# Mutations at the interface between a nanobody and a 14-3-3 protein

The surface covered by the binder is a largely helical patch on a 14-3-3 domain-containing protein from Euteleostomi. Leucine and aromatic side chains fill its centre, with polar and acidic residues along the edges. The binder is a 126-residue nanobody (VHH).

Target sequence: MEKTKTELRDNCNDVLSLLEKFFIPNASQEESKVFYLKMKGDYYCYLTEVTAGDDKKGIMDQSQQAYQEAFEISKKEMQPTYPIRLGLALNFSVFY

Starting nanobody: QVQLQESGGGLVQAGGSLRLSCAASGNISSDTAMGWYRQAPGKERELVASIYFGGLTYYADSVKGRFTISRDNAKNTVYLQMNSLKPEDTAVYYCAAASDSRALLMLLHPERIDYWGQGTQVTVSS

Structure prediction before any mutation:
């Protein structure tokens, strides 16, 4: 049980590090940037599942920030009917 | 299910070139990451090159400047152009695919990738 939570936490942190250090900075097209920012939001959500309660709020804030940034880019650069934009609207609505 | 079929392997002299192809079929989407791994006898399978949604690419240091990965989304096919081949490039080359949140496993945990081709042999003679 402890080992499983540690493995999930390490996996999430490895993915988040790659997103921050490589994928998001090098995503020159807005559609790909939205895709990787949504992934960042998703992995912060996964990270809350394996994190102690007093640390969860900071992680949830990071998730919300990633989704918010993805959503704002999608509003400026994509039509309202694009599937990824609709998915972001649904994910973001969980915070309201 | 995703099915991957490699082609283009063979025997080539050092300094030569080959182009590998990997055609994907089944439940595949445009955001699928695809990549090439290789395994020489007695060695672990290693990532050679991969291509991600948005056109981002990764190359192992041993192949940078010599190999180029590319993708034709209309055909769901990924290519590996291998130039200036060396005997140490001799291996079985495998195509792999991962989509959505699993795409980054290509860089982190290849053992967790679900979709692999059967492999194509590349032999580089001196």
């Amino acid at each position: 049980m402890e080992k499983t939570k540690t493995e999930l936490r390490d996996n999430c942190n490895d993915v988040l590090s790659l997103l921050e250090k490589f994928f998001i900075p090098n995503a020159s097209q807005e559609e790909s940037k939205v895709f990787y920012l949504k992934m960042k939001g998703d992995y912060y959500c996964y990270l809350t599942e394996v994190t102690a309660g007093d640390d969860k709020k900071g992680i949830m804030d990071q998730s919300q920030q990633a989704y918010q940034e993805a959503f704002e880019i999608s509003k400026k650069e994509m039509q309202p009917t694009y599937p990824i934009r609709l998915g972001l609207a649904l994910n973001f609505s969980v915070f309201y | 299910q995703v099915q991957l079929q490699e082609s283009g392997g063979g025997l080539v002299q050092a300094g030569g070139s080959l182009r590998l192809s990997c055609a994907a079929s089944g439940n595949i989407s445009s955001d699928t990451a695809m990549g090439w791994y290789r395994q020489a006898p007695g060695k672990e399978r290693e990532l050679v090159a991969s291509i991600y949604f948005g056109g981002l690419t990764y190359y192992a240091d041993s192949v940078k400047g010599r190999f180029t990965i590319s993708r034709d989304n209309a055909k769901n096919t990924v290519y590996l152009q291998m130039n200036s081949l060396k005997p140490e490039d001799t291996a079985v080359y495998y195509c792999a695919a991962a989509s959505d949140s699993r795409a980054l496993l290509m860089l982190l945990h290849p053992e967790r990738i679900d979709y692999w081709g059967q492999g194509t042999q590349v032999t580089v003679s001196s």

Every structure described here, and every gain, loss or neutral effect, is computed rather than measured. Numbering is sequential along each chain and follows no antibody scheme.

Initially, the nanobody's CDR1 (Asp31) touches target Phe35, and CDR2 (positions 52–57) lies against target Phe23, Phe35 and Tyr36. CDR3 (positions 100–112) covers the target's Val15, Leu18, Leu19 and Met39. All mutations are in the nanobody. Each candidate is built on and compared with the current lead, at first the starting design, and its mutations are kept only if it becomes the lead.

## Candidate 1: glutamine in place of Leu56, tryptophan in place of Thr57

Leu56 rests on target Phe23 and Asn26, while Thr57 grazes target Phe22. The thing to know about this pair is that it greatly weakens the predicted interaction. No reliable binding mode emerges. Polar glutamine may suit the aromatic surface poorly, or tryptophan may crowd it.

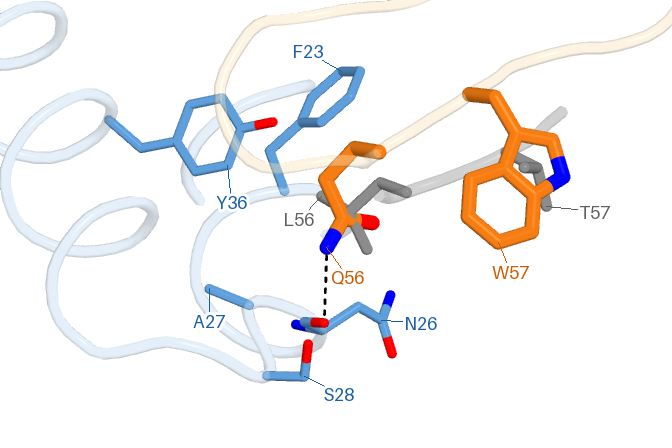
Gln56 and Trp57 near target Phe23, Asn26 and Tyr36, with old side chains gray, new ones orange and target residues blue. Here and below, any dashes link polar atoms that lie close in one sampled model; a bond that most other predictions lack is treated as absent in the text.

## Candidate 2: phenylalanine in place of Thr57 and Leu107, tryptophan in place of Asp100

Thr57 skims target Phe22, Asp100 skims target Phe35 and Met39, and Leu107 lies on target Leu18 and Phe23. In the modelling, these mutations appear to compromise binding severely. The nanobody's placement becomes uncertain, perhaps because the added rings do not fit.

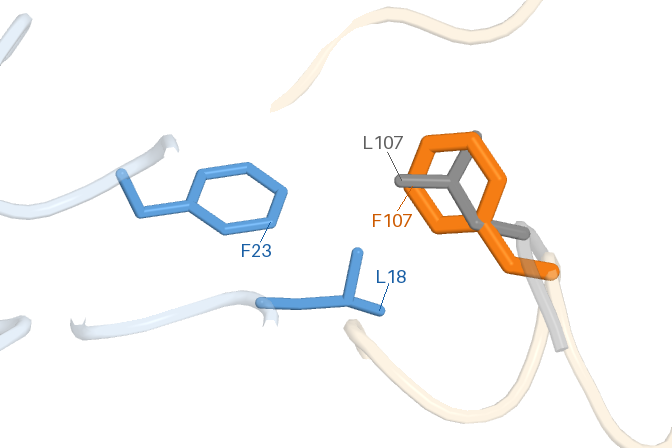
Phenylalanine in place of Leu107, beside target Leu18 and Phe23.

## Candidate 3: proline in place of Phe53 and Thr57, aspartate in place of Gly55

Phe53 covers target Glu31, Ser32 and Phe35, and its backbone hydrogen-bonds to target Tyr36. Gly55 has no steady partner, and Thr57 brushes target Phe22. Predicted binding is preserved, and the lead is unchanged. Pro53 keeps the hydrogen bond and meets target Phe35 and Tyr36, suggesting that the large ring is dispensable.

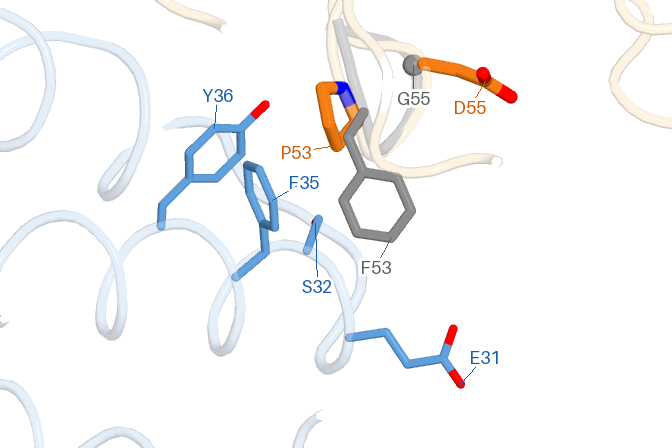
Pro53 and Asp55, with target Glu31, Ser32, Phe35 and Tyr36.

## Candidate 4: tryptophan in place of Tyr52, methionine in place of Phe53, glutamine in place of Arg112

Tyr52 leans on target Phe23, Phe53 spans target Glu31, Ser32 and Phe35, and Arg112 just reaches target Asn11. Introducing these mutations is expected to lower binding. No dependable pose results, so contacts cannot identify the cause.

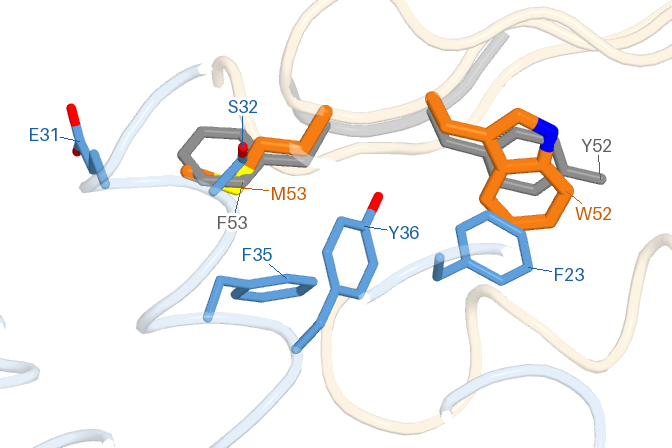
Trp52 and Met53, with target Phe23, Phe35 and Tyr36.

## Candidate 5: proline in place of Phe53, arginine in place of His109

Phe53 sits against target Glu31, Ser32 and Phe35, while His109 only grazes target Asn11 and Asp14. This pair strengthens the predicted interaction and becomes the current lead. Arg109 hydrogen-bonds to target Asn11 and forms a salt bridge with target Asp14, while Pro53 retains the Phe35 contact and Tyr36 bond. Since Pro53 also appears in a neutral candidate, the charge pairing is the likelier cause, though it is not isolated.

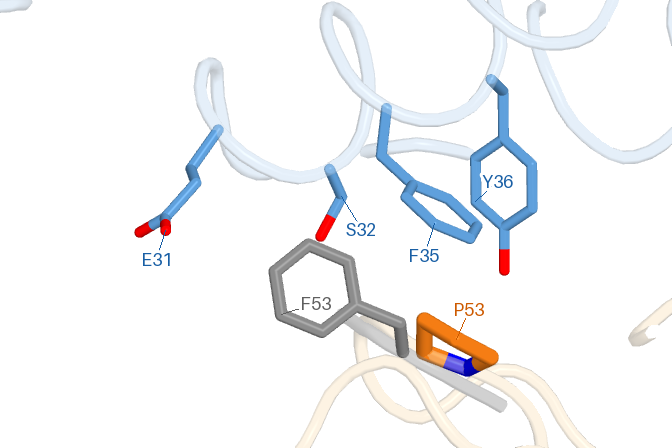
Proline in place of Phe53, near target Ser32, Phe35 and Tyr36.

## Candidate 6: tyrosine in place of Asp100 and Arg109

Asp100 lightly touches target Phe35 and Met39, and Arg109 bonds to target Asn11 and Asp14. The calculations indicate that the tyrosines compromise binding. Tyr100 settles against target Phe35 and Met39, but Tyr109 merely rests on Asp14. The added packing probably cannot repay the lost salt bridge and hydrogen bond.

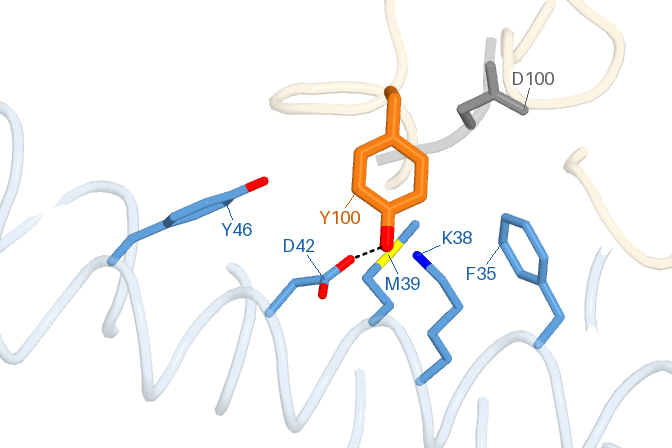
Tyrosine in place of Asp100, near target Phe35, Lys38 and Met39.

## Candidate 7: threonine in place of Pro53, asparagine in place of Asp100

Pro53 contacts target Phe35 and Tyr36, and Asp100 skims target Phe35 and Met39. Modelled binding is badly impaired, with no trustworthy pose. Threonine is less hydrophobic than either phenylalanine or proline and may suit Phe35 less well, although asparagine could also be responsible.

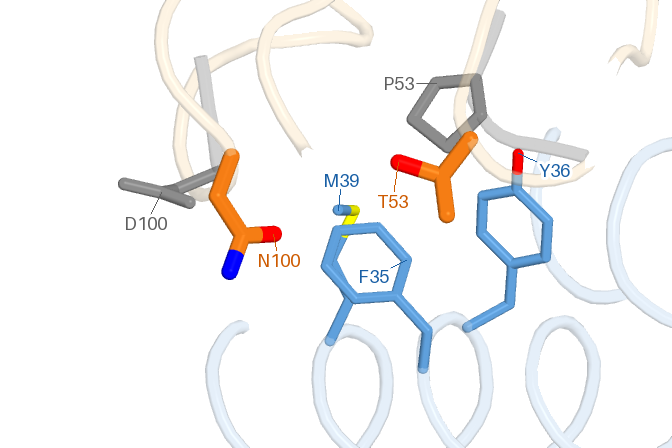
Thr53 and Asn100, with target Phe35, Tyr36 and Met39.

## Candidate 8: glutamate in place of Asp31, valine in place of Tyr52, tyrosine in place of Thr57

Asp31 lies on target Phe35 and Tyr52 on target Phe23, while Thr57 brushes target Phe22. Introducing this set is predicted to lower binding sharply. The complex is no longer well defined. Valine may be too short to reach Phe23, and position 57 again receives a bulky ring.

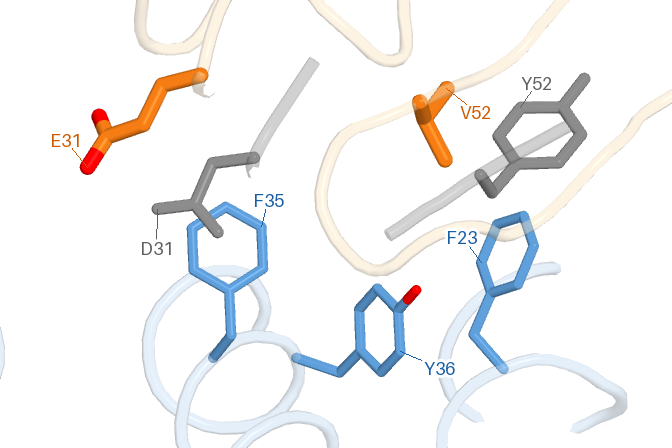
Glu31 and Val52, with target Phe23, Phe35 and Tyr36.

## Candidate 9: threonine in place of Ser101, arginine in place of Leu108

The Ser101 backbone hydrogen-bonds to target Tyr43, and Leu108 covers target Asp14, Val15 and Leu18. These mutations greatly weaken the computed interaction. Arg108 gains a salt bridge to target Asp14 and a hydrogen bond to target Ser17. However, the bonds to target Tyr36 and Tyr43 disappear, as do the Asp31 and Pro53 contacts with target Phe35. The new pairing seems to come at the cost of shifting the nanobody off its anchors.

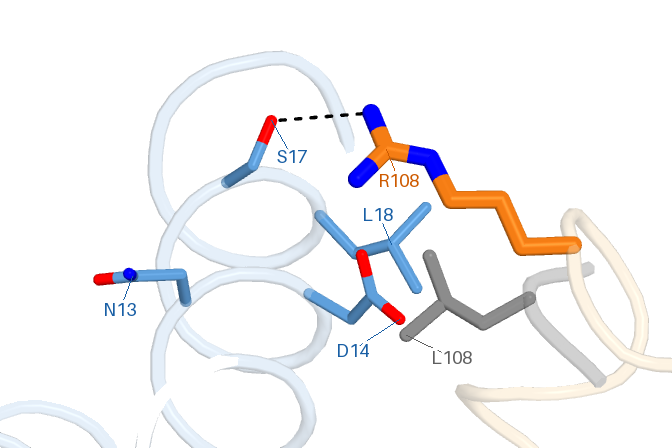
Arginine in place of Leu108 near target Asp14, Ser17 and Leu18, with the old binder laid onto the new pose.

## Candidate 10: proline in place of Asp100 and Leu107

Asp100 grazes target Phe35 and Met39, and Leu107 rests on target Leu18. In the modelling, the prolines appear to compromise binding severely. No clear pose forms, possibly because their constrained backbones distort CDR3.

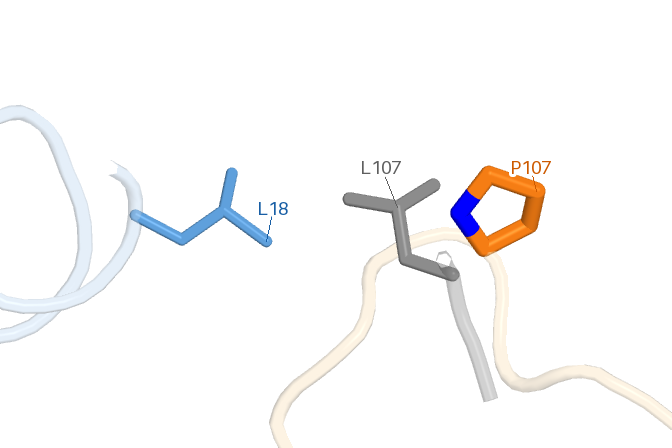
Proline in place of Leu107, beside target Leu18.

## Candidate 11: methionine in place of Tyr52, histidine in place of Gly54

Tyr52 contacts target Phe23, and Gly54 just reaches target Ser32. Predicted binding is heavily impaired. Met52 still meets target Phe23 and His54 adds contacts with target Glu31, Ser32 and Phe35, while Leu56 leaves target Phe22. These contacts hardly explain so large a drop, but losing the aromatic ring or glycine's flexibility might.

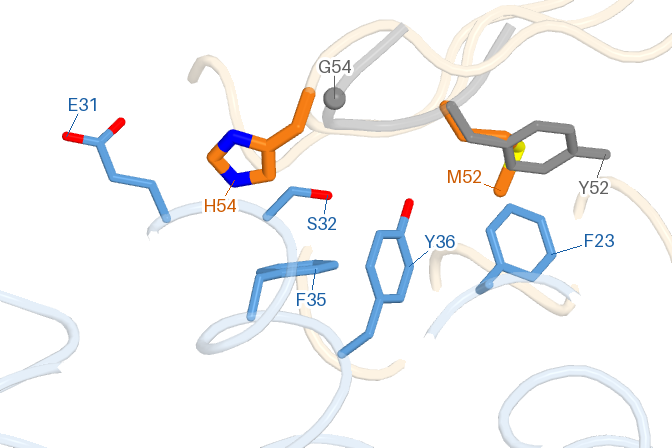
Met52 and His54, with target Phe23, Glu31, Ser32 and Phe35.

## Candidate 12: tyrosine in place of Leu105, lysine in place of Arg109

Leu105 has no steady partner, whereas Arg109 bonds to target Asn11 and Asp14. Introducing this pair is expected to lower binding. Lys109 touches Asn11 but keeps neither bond, and Tyr105 only skims target Asn11 and Tyr43. The loss may reflect a charge left unpaired in this design, or the tyrosine's bulk.

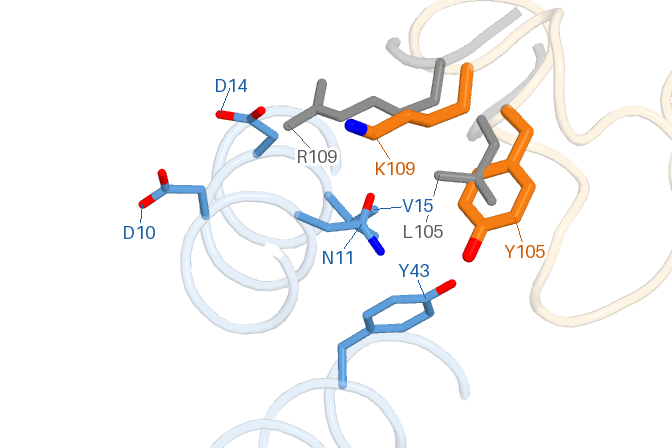
Tyr105 and Lys109, with target Asn11, Asp14 and Tyr43.

## Candidate 13: glycine in place of Asp100, isoleucine in place of Leu107, valine in place of Leu108

Asp100 brushes target Phe35 and Met39, Leu107 meets target Leu18, and Leu108 covers target Asp14, Val15 and Leu18. The set strengthens the predicted interaction and joins the current lead. Ile107 now also reaches target Phe23, Leu104 gains target Val15, and Leu56 gains target Tyr36. Compact branched side chains may let the loop seat more closely, and glycine removes a charge beside hydrophobic residues. The individual contributions are unresolved.

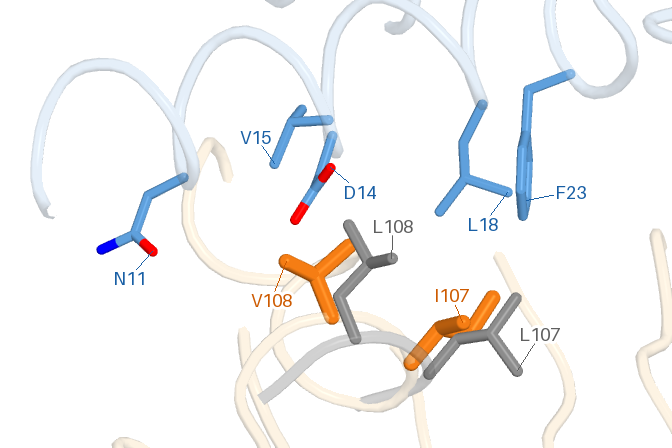
Ile107 and Val108, with target Asp14, Val15, Leu18 and Phe23.

## Candidate 14: glutamate in place of Leu56, isoleucine in place of Leu104, serine in place of Leu105

Leu56 lies on target Phe23, Asn26 and Tyr36, and Leu104 nestles among target Val15, Leu19, Phe23 and Met39. Leu105 grazes target Tyr43. The calculations indicate badly compromised binding, without a reliable pose. A charge against the aromatic patch is a plausible cause, as is reshaping the central leucine.

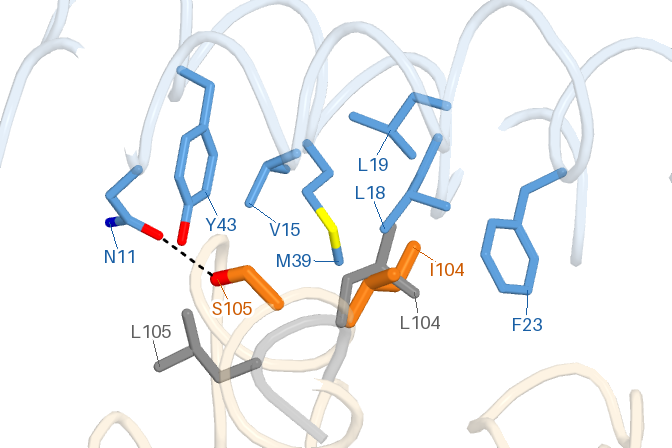
Ile104 and Ser105, with target Val15, Leu19, Met39 and Tyr43.

## Candidate 15: tryptophan in place of Leu105, threonine in place of Ile107, lysine in place of Arg112

Ile107 rests on target Leu18 and Phe23, while Leu105 and Arg112 skim target Tyr43 and Asn11, respectively. Modelled binding is severely impaired, and the placement is uncertain. Threonine brings a hydroxyl to a hydrophobic contact, and tryptophan may be too large.

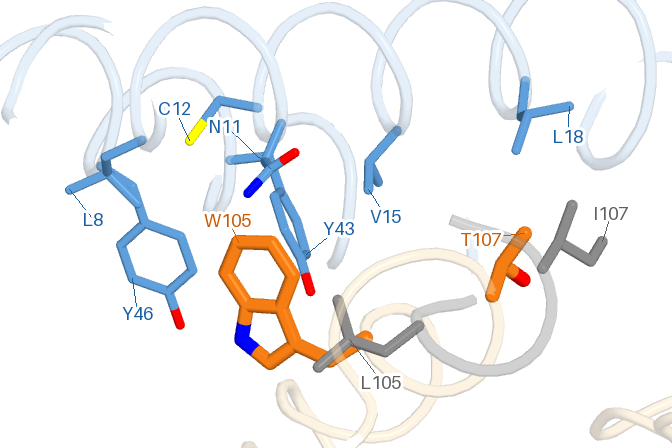
Trp105 and Thr107, with target Asn11, Val15, Leu18 and Tyr43.

## Candidate 16: valine in place of Pro53, tyrosine in place of Leu104, isoleucine in place of Arg109

Pro53 contacts target Phe35 and Tyr36, Leu104 fills the hydrophobic centre, and Arg109 bonds to target Asn11 and Asp14. Introducing these mutations is predicted to lower binding steeply. No credible complex forms. Tyrosine may overfill the centre, and isoleucine cannot form a salt bridge.

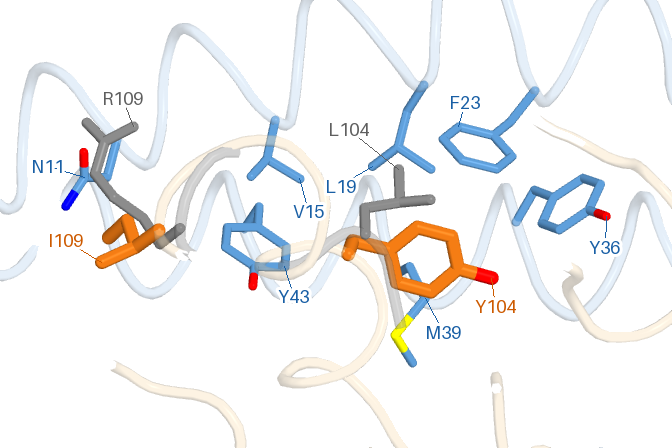
Tyr104 and Ile109, with target Asn11, Val15, Phe23 and Met39.

## Candidate 17: phenylalanine in place of Tyr52, aspartate in place of Gly55, lysine in place of Arg109

Tyr52 leans on target Phe23, Gly55 has no steady partner, and Arg109 bonds to target Asn11 and Asp14. This set strengthens the computed interaction and becomes the current lead. Phe52 keeps the aromatic contact, and Asp55 remains unengaged. Lys109 touches target Asn11 and forms a salt bridge with target Glu7. That pairing, absent in candidate 12, may explain why lysine is accommodated here, but no mutation can be credited alone.

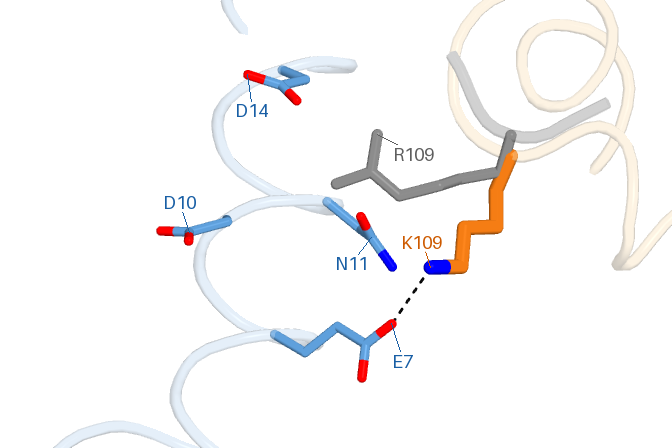
Lysine in place of Arg109, near target Glu7, Asn11 and Asp14.

## Candidate 18: serine in place of Pro53, leucine in place of Ser101, glycine in place of Leu104

Pro53 and Ser101 make backbone hydrogen bonds to target Tyr36 and Tyr43, respectively. Leu104 contacts target Val15, Leu18, Leu19, Phe23 and Met39. In the modelling, these mutations appear to compromise binding severely, leaving no settled pose. Glycine probably empties the hydrophobic centre, and the other mutations may disturb the hydrogen bonds.

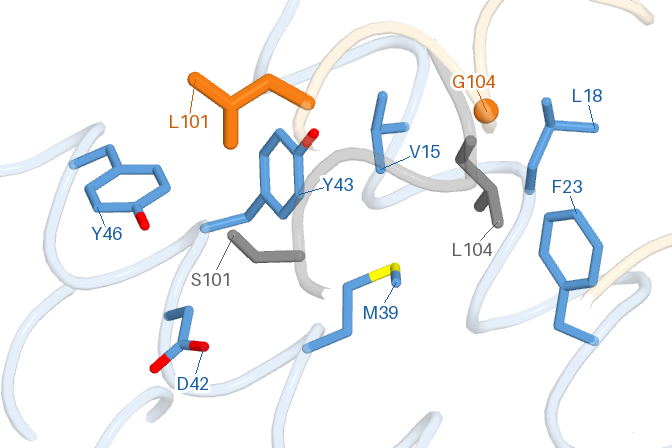
Leu101 and Gly104, with target Phe23, Met39 and Tyr43.

## The final design and what the predictions favor

Candidate 17 is the best design overall, with a confidently modelled interface and far better predicted binding than the start. Its mutations are Phe52, Pro53, Asp55, Gly100, Ile107, Val108 and Lys109.

Final nanobody: QVQLQESGGGLVQAGGSLRLSCAASGNISSDTAMGWYRQAPGKERELVASIFPGDLTYYADSVKGRFTISRDNAKNTVYLQMNSLKPEDTAVYYCAAASGSRALLMIVKPERIDYWGQGTQVTVSS

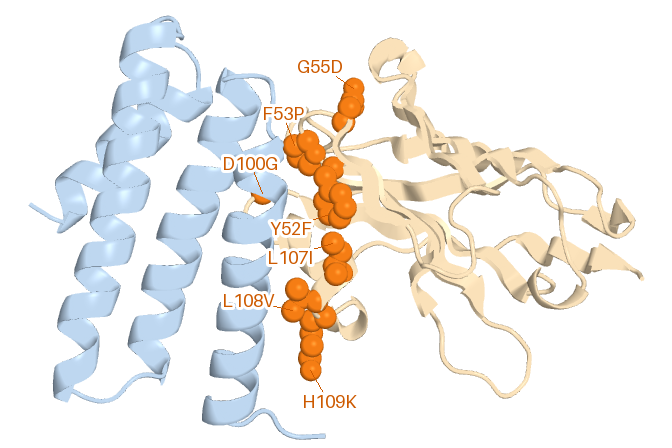
The final complex, with the target pale blue, the binder pale orange and side chains that differ from the start as orange spheres.

Because the mutations come in groups, preferences at single positions are inferences. The predictions favor medium-sized aliphatic side chains over the target's Val15, Leu18, Leu19, Phe23 and Met39, supplied by nanobody Leu104, Ile107 and Val108. They also favor an aromatic ring at 52 and leucine at 56 against target Phe23.

Backbone hydrogen bonds from nanobody positions 53 and 101 to target Tyr36 and Tyr43 persist in every lead. Proline or phenylalanine suits 53, beside target Phe35, and serine suits 101. Glycine suffices at 100. At 109, the predictions favor a positive side chain that reaches target Glu7 or Asp14. Nanobody Arg112 ends up near target Lys3, a possible source of repulsion.

The combinations to avoid, on these predictions, put polar or charged residues at 56, 107 or 108, replace Leu104, or add bulky rings at 57, 100 or 105. New contacts are not favored when they cost the existing anchors.